A binder for this site on the very short patch repair endonuclease from Burkholderiales has a mixed chemical problem to solve. It must cover exposed methionine, phenylalanine and valine side chains along a helix while also accommodating the charged groups and loop backbone around them.

Target sequence: MMASIRGKNTWPERALRSALFASGFRYRLHVRGLPGSPDLVFAKYKAALFVHGCFWHRHEGCRYTTVPKANGDFWMKKFADNVARDEKHVGLLRDRGWRVAIVWECALKRSVEDVTKSVGAWLQGSEPELTVE

Starting minibinder, 66 residues: QSEARLSRAARRYMRIFEAYAAWKGISVDNPRFRRIRRALRDFRANHRDGQKEALLTAMKALDRIQ

Predicted complex (target, then binder):
């Protein structure tokens, strides 16, 4: 697997996909034309799900959200750009009527089962946004 | 959109600012650091737009300490 340096198609993402499928949920991968290219798209629920790597997307309070020792000015600006881009994509999706879930990779590393339960309950409900961290 | 999501984003920007200061070797007790941090926090509490630009401006202000 040529998983992107930015955390696409990682083992936690694959585990979540497998568990959701086993639970009866169906989704499409990497639907083109949607802001931010969500990792999973659940057409039945008009829901988009992103699996966020904690380092790249700057998960607050997370042990994986480390600070590089070298080139700090480059990295902090890069992280600022990533945070802004994440917010922009969520906003665009929400403006188009999409429900949006953010699943942090650290949550998946702790318990794929708990994340799957939370996502499943959210899909079956009506809340517009979910964050699993 | 949601208040919870916006609050999380605001904390991420603040964490980036704090990490930049630490990387520059600026003490959290430095009075100028504290003043800049307070100004950034107040801007974020009073504005919905311009969050990245406010962070970048605050980072530039830290450069002037060093």

All structures and binding outcomes here were computed, and none was measured.

In the starting model, binder helix 1 made most of the interface. Its Y13, I16, A19 and Y20 lay along the target's hydrophobic strip of V67, M76, F79 and V83, while its arginines reached target E60 and E133. Binder helix 3 added K52 and M59. Each step applied one or more swaps to the best design so far, which I call the reference. Swapped residues always belong to the binder.

Step 1 was Y20H/W23N/F43Y. Y20 had rested against target G72, D73 and M76, and W23 had covered target N71 to D73 while hydrogen bonding to the K69 backbone. F43, in helix 2, had no steady contact. When these swaps were introduced, the predicted complex was tighter, and this became the reference. H20 kept target M76, N23 hydrogen bonded to the target's P68 backbone, and binder K24 gained a salt bridge to target D73. Smaller polar residues may have suited this edge of the site, although no swap was isolated.

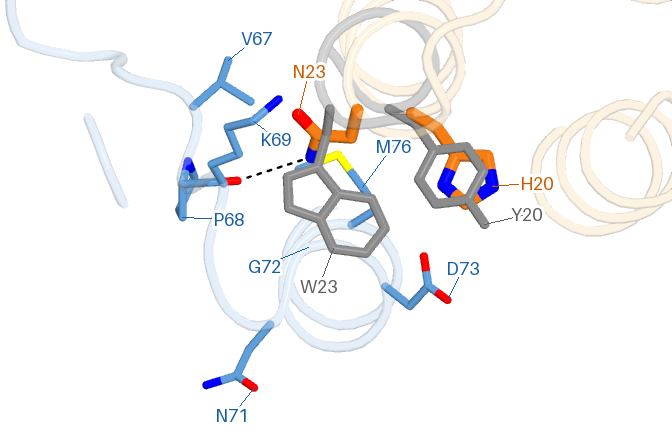
W23N and Y20H near target P68, D73 and M76, with old side chains gray, new ones orange and target residues blue. In every panel, a dashed line is a polar contact in that particular model; the description keeps to bonds found in a majority of the models.

Step 2 was R5G/R37W/D49E/D63N. Only R5, in the N-terminal loop, had engaged the target, touching its V90 and pairing with its E129. The set was predicted to benefit binding relative to the reference and was carried forward. G5, W37 and E49 made no lasting contact, while N63 grazed target D73. Binder R12 moved its backbone hydrogen bond from target R58 to H57, binder K52 settled against target D81, and binder E3 came near the like-charged target E60. Removing a negative charge near target D73 may have helped, but the contacts offered no clear explanation.

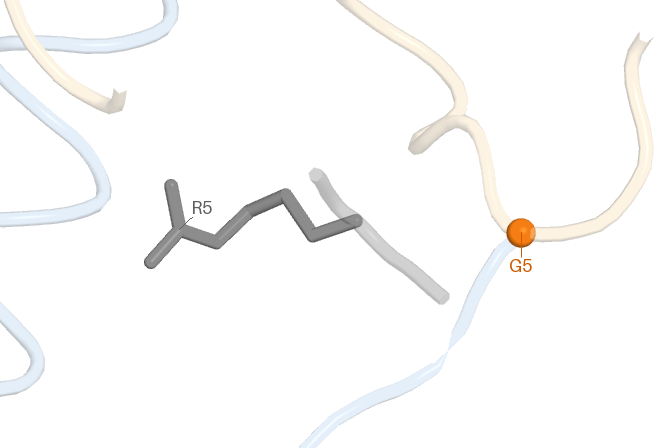
R5G, with the old binder laid onto the new pose and no target residue close enough to draw.

Step 3 was R8T/I16F/N23V. R8 had touched target T131 and paired with E133, I16 had sat against target M76 and F79, and N23 had bonded to the target's P68 backbone. With these swaps, the design ranked far below the reference in predicted binding. It could not be placed reliably on the target. Lost polar bonds or crowding by the phenylalanine could each have contributed.

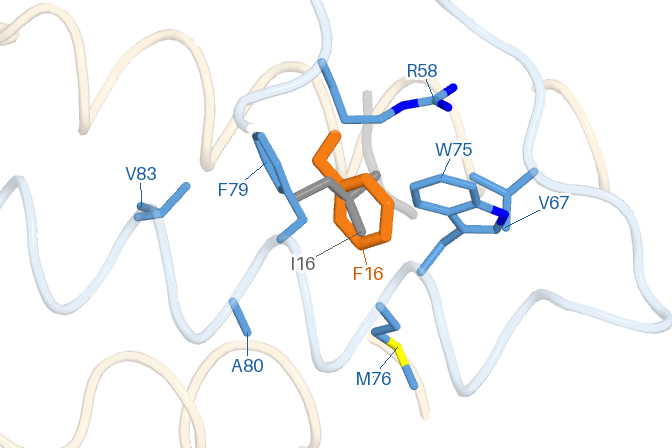
I16F among target R58, M76, F79 and V83.

Step 4 was R12Y/I16W/L56K. R12 had bonded to the target's H57 backbone and lain against its R58 and V83. I16 had covered target M76 and F79, and L56 in helix 3 had brushed target K77. With the reference as the baseline, the swaps sharply lowered predicted affinity, and no trustworthy arrangement emerged. Two large rings may not have fitted the middle of the interface, and the new lysine may have repelled target K77.

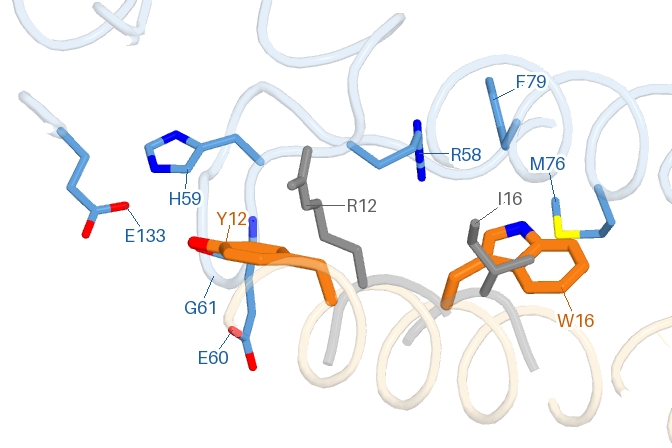
R12Y and I16W laid onto the earlier design's pose, near target R58, E60, M76 and F79.

Step 5 was K52A alone. From helix 3, K52 had stretched across target A80, D81 and A84, forming a salt bridge with D81. Carrying this swap, the design was expected to bind much less readily than the reference. A52 reached only target A80. Binder R44 gained a salt bridge to target E87, but binder R11, Y13 and A19 lost interactions with target E60, E87 and M76, respectively. The lysine probably supplied both packing and charge pairing that helped keep helix 1 seated.

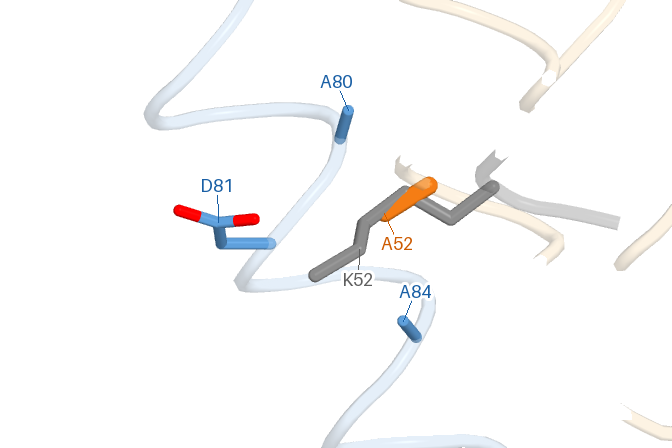
K52A opposite target A80, D81 and A84.

Step 6 was R8F/R15M/K24Y/L55F. R8, R15 and K24 had formed salt bridges with target E133, E60 and D73, respectively, and L55 had leaned on target A80. Per the model, binding moved steeply downward from the reference, and the binder's position became uncertain. Stripping positive charges from a face that met several acidic residues was a plausible cause, though the bulkier F55 may also have mattered.

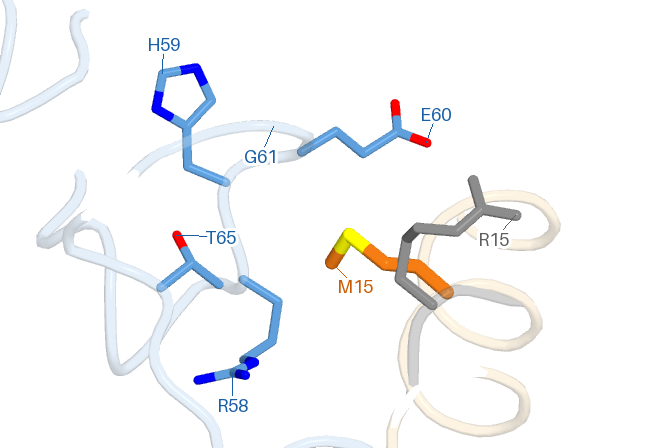
R15M beside target R58, H59 and E60.

Step 7 was H20Q/N23W/R35E. H20 had touched target M76, N23 had bonded to the target's P68 backbone, and R35 in helix 2 had no regular partner on the target. Once the swaps were in, the modelled complex was weaker than the reference. Q20 kept target M76 and hydrogen bonded to D73, W23 lay against target N71 and G72, and E35 made no steady contact. The restored tryptophan formed no backbone hydrogen bond, which may have cost more than the glutamine added.

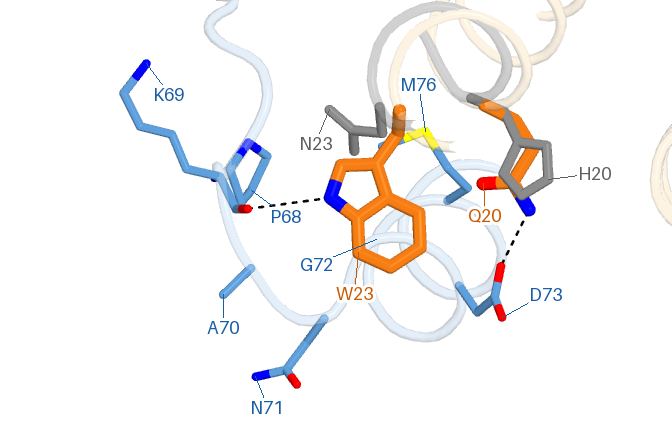
N23W and H20Q near target P68, N71, G72, D73 and M76.

Step 8 was R8T/H20F/N23Y/L56Q. On the target, R8 had engaged T131 and E133, H20 had met M76, N23 had bonded to P68, and L56 had skimmed K77. The combination was predicted to be highly detrimental relative to the reference. F20 contacted target D73 and M76, and Y23 bonded to the target's G72 backbone, but T8 and Q56 had no stable contacts. Binder R12 also lost its hold on target H57 and R58, and binder Y13 its hydrogen bond to target E87. New contacts at one end of helix 1 apparently did not repay the losses toward the other.

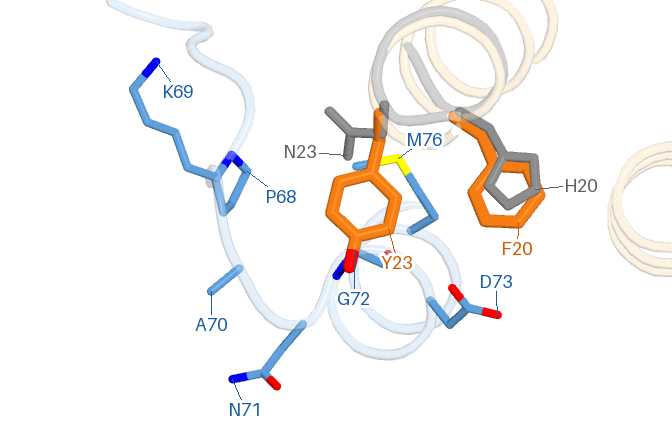
N23Y and H20F near target P68, G72, D73 and M76.

Step 9 was R12I/A19E/R48K/K52E. R12 had contacted target H57, R58 and V83, A19 had nestled against target V67 and M76, and K52 had paired with target D81. Loop residue R48 had no steady contact. The variant's computed binding ranked far below the reference, with no dependable binding geometry. E52 would have faced another acid, and E19 a hydrophobic patch, so there were likely penalties beyond the loss of R12.

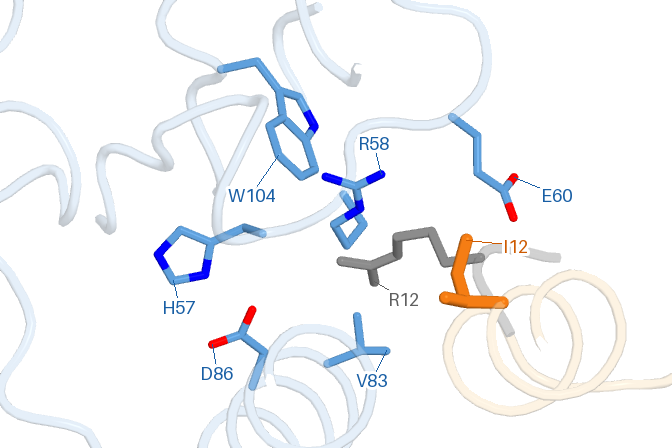
R12I among target H57, R58, V83 and W104.

Step 10 was R44L alone, at a helix 2 position without a persistent target contact. Against the reference baseline, it raised predicted affinity, and the variant became the new reference. L44 made no steady contact either. Binder R12 gave up its bond to the target's H57 backbone and was now bonded to that of R58. Binder Y13 lost its hydrogen bond to target E87, and binder K52 lost packing against target D81 while keeping the salt bridge. These contacts did not explain the gain, which may have come indirectly through the binder's own fold.

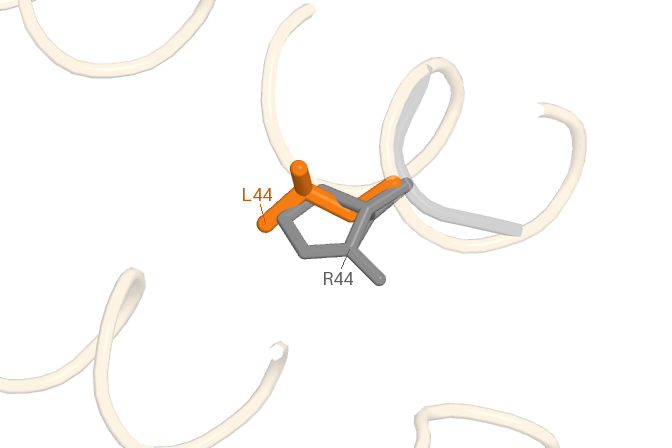
R44L, with no target residue near enough to be drawn.

Step 11 was Y13W/A19F/K52E/L56A. Y13 had lain on target V83 and bonded to the A84 backbone, and A19 had met target V67 and M76. K52 had paired with target D81, and L56 had lightly touched target K77 and A80. So altered, the design was expected to bind far less readily than the reference, and its placement was unresolved. Charge reversal opposite target D81 and extra bulk along helix 1 were both reasonable suspects.

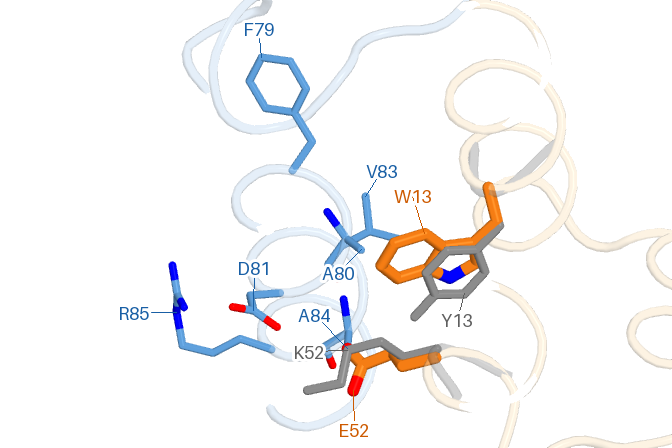
Y13W and K52E laid onto the earlier design's pose, by target A80, D81, V83 and A84.

Step 12 was R11G/R12Y/I16P/N63M. R11 had paired with target E60, and R12 had contacted target R58, V83 and W104. I16 had covered target M76 and F79, while N63 had just reached target D73. Modelled binding fell far below the reference, without a credible docked structure. Glycine and proline both tend to destabilize helices, so helix 1 may have lost its shape as well as its contacting side chains.

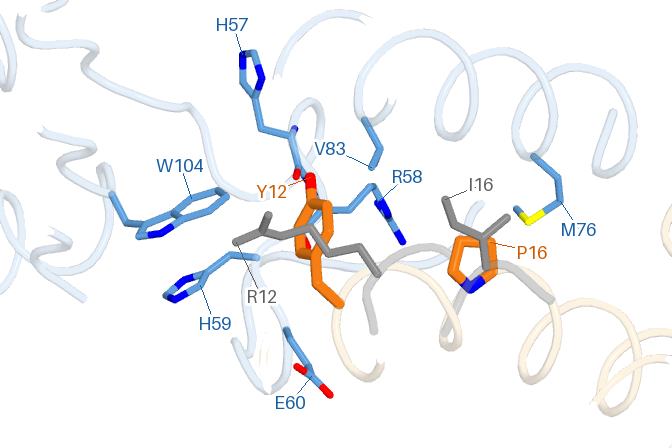
R12Y and I16P laid onto the earlier design's pose, near target R58, M76, V83 and W104.

Step 13 was R11P/Y13K/I16M/L55I. On the target, R11 had paired with E60, Y13 had engaged V83 and A84, I16 had met M76 and F79, and L55 had grazed A80. With these swaps introduced, the predicted complex was much weaker than the reference and too uncertain to read contacts from. A proline within helix 1 and a charge beside target V83 could both have interfered.

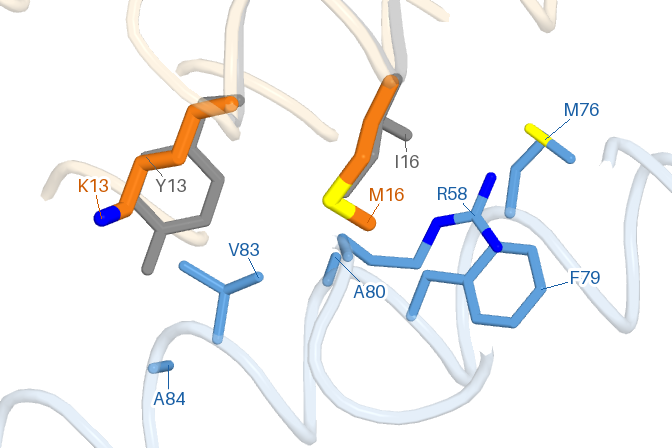
I16M and Y13K laid onto the earlier design's pose, beside target M76, F79, V83 and A84.

Step 14 was A19E/H20Y/K52R. A19 had touched target V67 and M76, H20 had shared M76, and K52 had spanned target A80 and A84 while pairing with D81. Relative to the reference, the swaps were computed to be very harmful to binding. Yet E19 kept its neighbours and gained a salt bridge to target R58, Y20 hydrogen bonded to target D73, and R52 retained the bridge to target D81. The contacts did not account for the drop, though partly burying a glutamate can cost more than a salt bridge returns.

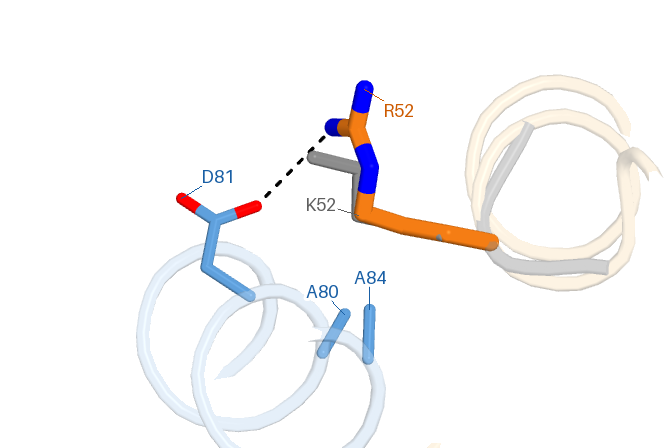
K52R opposite target A80, D81 and A84.

Step 15 was A9R/K52S/L55Y. A9 had rested on target E87, K52 had bridged to target D81, and L55 had made marginal contact with target A80. In the prediction, this binder ranked far beneath the reference. R9 touched target E87 without a salt bridge, Y55 lay on target A80, and S52 only brushed target A84. Binder R12 gained target H57 and D86 but lost W104, binder I16 gained target R58, and binder Y13 and M59 lost their links to target A84 and M76. As with K52A, shortening the lysine may have unsettled the wider interface.

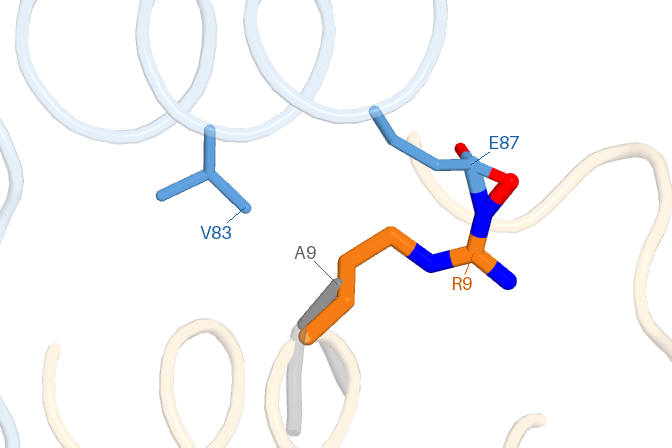
A9R beside target V83 and E87.

Step 16 was R11A/Y13L/N23E. R11 had paired with target E60, while Y13 and N23 had hydrogen bonded to the target backbone at A84 and P68. Taking the reference as baseline, predicted affinity dropped heavily, and no reliable pose was found. Neither leucine nor a charged glutamate can donate a side-chain hydrogen bond, so the backbone bonds were plausibly lost along with the salt bridge.

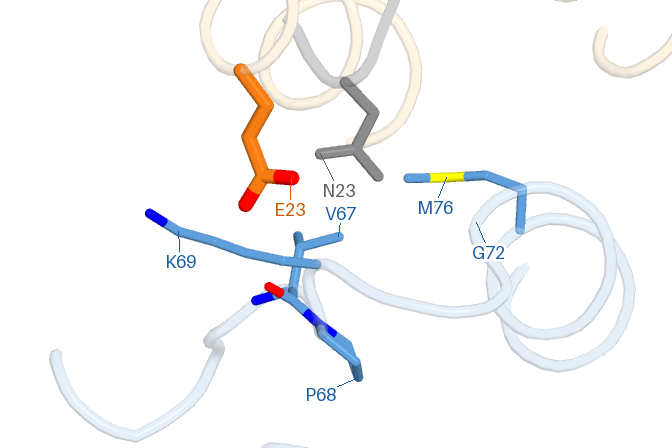
N23E near target V67, P68, K69 and G72.

Step 17 was R8E/Y13E/I16Y/K52A. R8 and K52 had paired with target E133 and D81, and Y13 and I16 had covered target V83, M76 and F79. The set was predicted to be strongly detrimental compared with the reference, leaving the binding mode undefined. K52A had already been costly alone, and adding acids opposite an acid-rich surface probably compounded that.

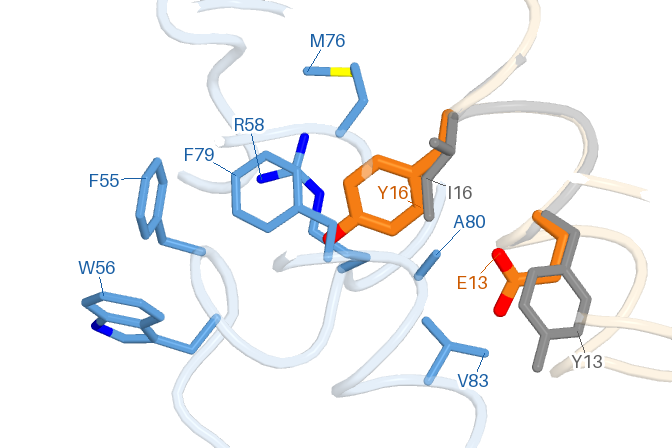
I16Y and Y13E laid onto the earlier design's pose, near target M76, F79, A80 and V83.

Step 18 was R8V/A9L/N23V. R8 had engaged target T131 and E133, A9 had touched target E87, and N23 had bonded to the target's P68 backbone. With these swaps, the design was expected to bind much less readily than the reference. L9 reached target V83 as well as E87, but V8 had no steady contact and V23 only skimmed target V67, P68, K69 and G72. Binder R12 lost its packing against target R58, and binder Y13 its bond to target A84. Hydrophobic side chains seemed to be poor substitutes for the polar interactions.

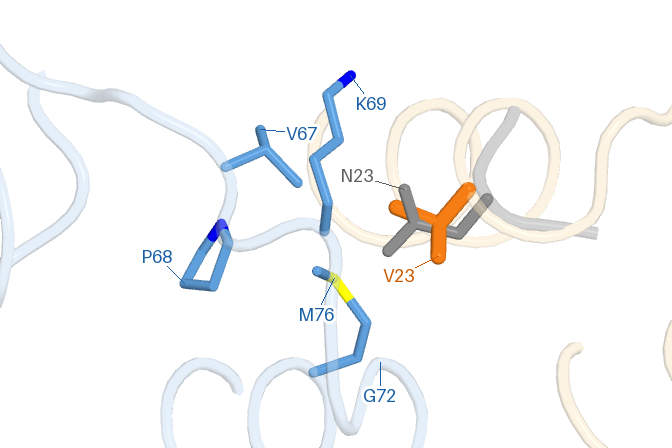
N23V near target V67, P68, K69 and G72.

The best design overall came from step 10 and carried R5G/Y20H/W23N/R37W/F43Y/R44L/D49E/D63N, accumulated in steps 1, 2 and 10. Its predicted binding was far better than the starting design's, and its interface was modelled with confidence.

Final sequence: QSEAGLSRAARRYMRIFEAHAANKGISVDNPRFRRIWRALRDYLANHREGQKEALLTAMKALNRIQ

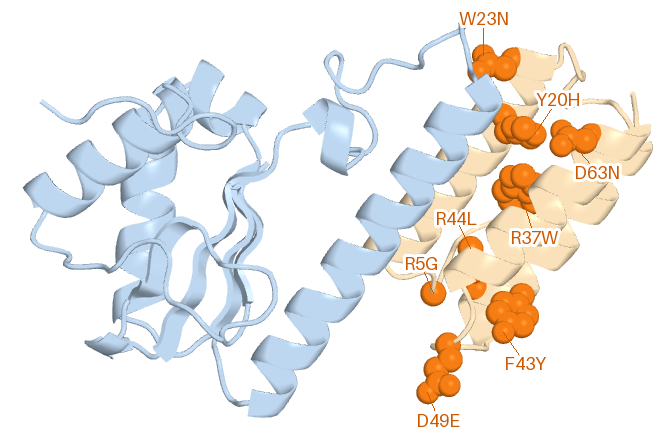
The whole final complex, with the target pale blue, the binder pale orange and side chains that differ from the start as orange spheres.

For this target, the predictions favored a modestly sized hydrophobic centre: binder I16 against target M76 and F79, A19 against target V67 and M76, and M59 also on M76. Binder Y13 offered a ring for target V83 and a hydroxyl for the A84 backbone. Around this they favored positive side chains, with R8 facing target E133, R11 and R15 facing target E60, K24 facing target D73, and R12 bonded to the target's R58 backbone. Binder K52, opposite target D81, had the most direct support, since it was the only one of these swapped alone. At the far end of helix 1, the preferred pair was H20 with N23, a small hydrogen bond donor for the target's P68 backbone.

The predictions disfavored designs that removed those positive charges, put acids or proline on the binding face, or placed large aromatics at binder positions 12, 16 or 19, although this evidence came mostly from combined swaps. Additional contacts did not guarantee better predicted binding. The favored designs kept the central residues and changed the rim or positions away from the target.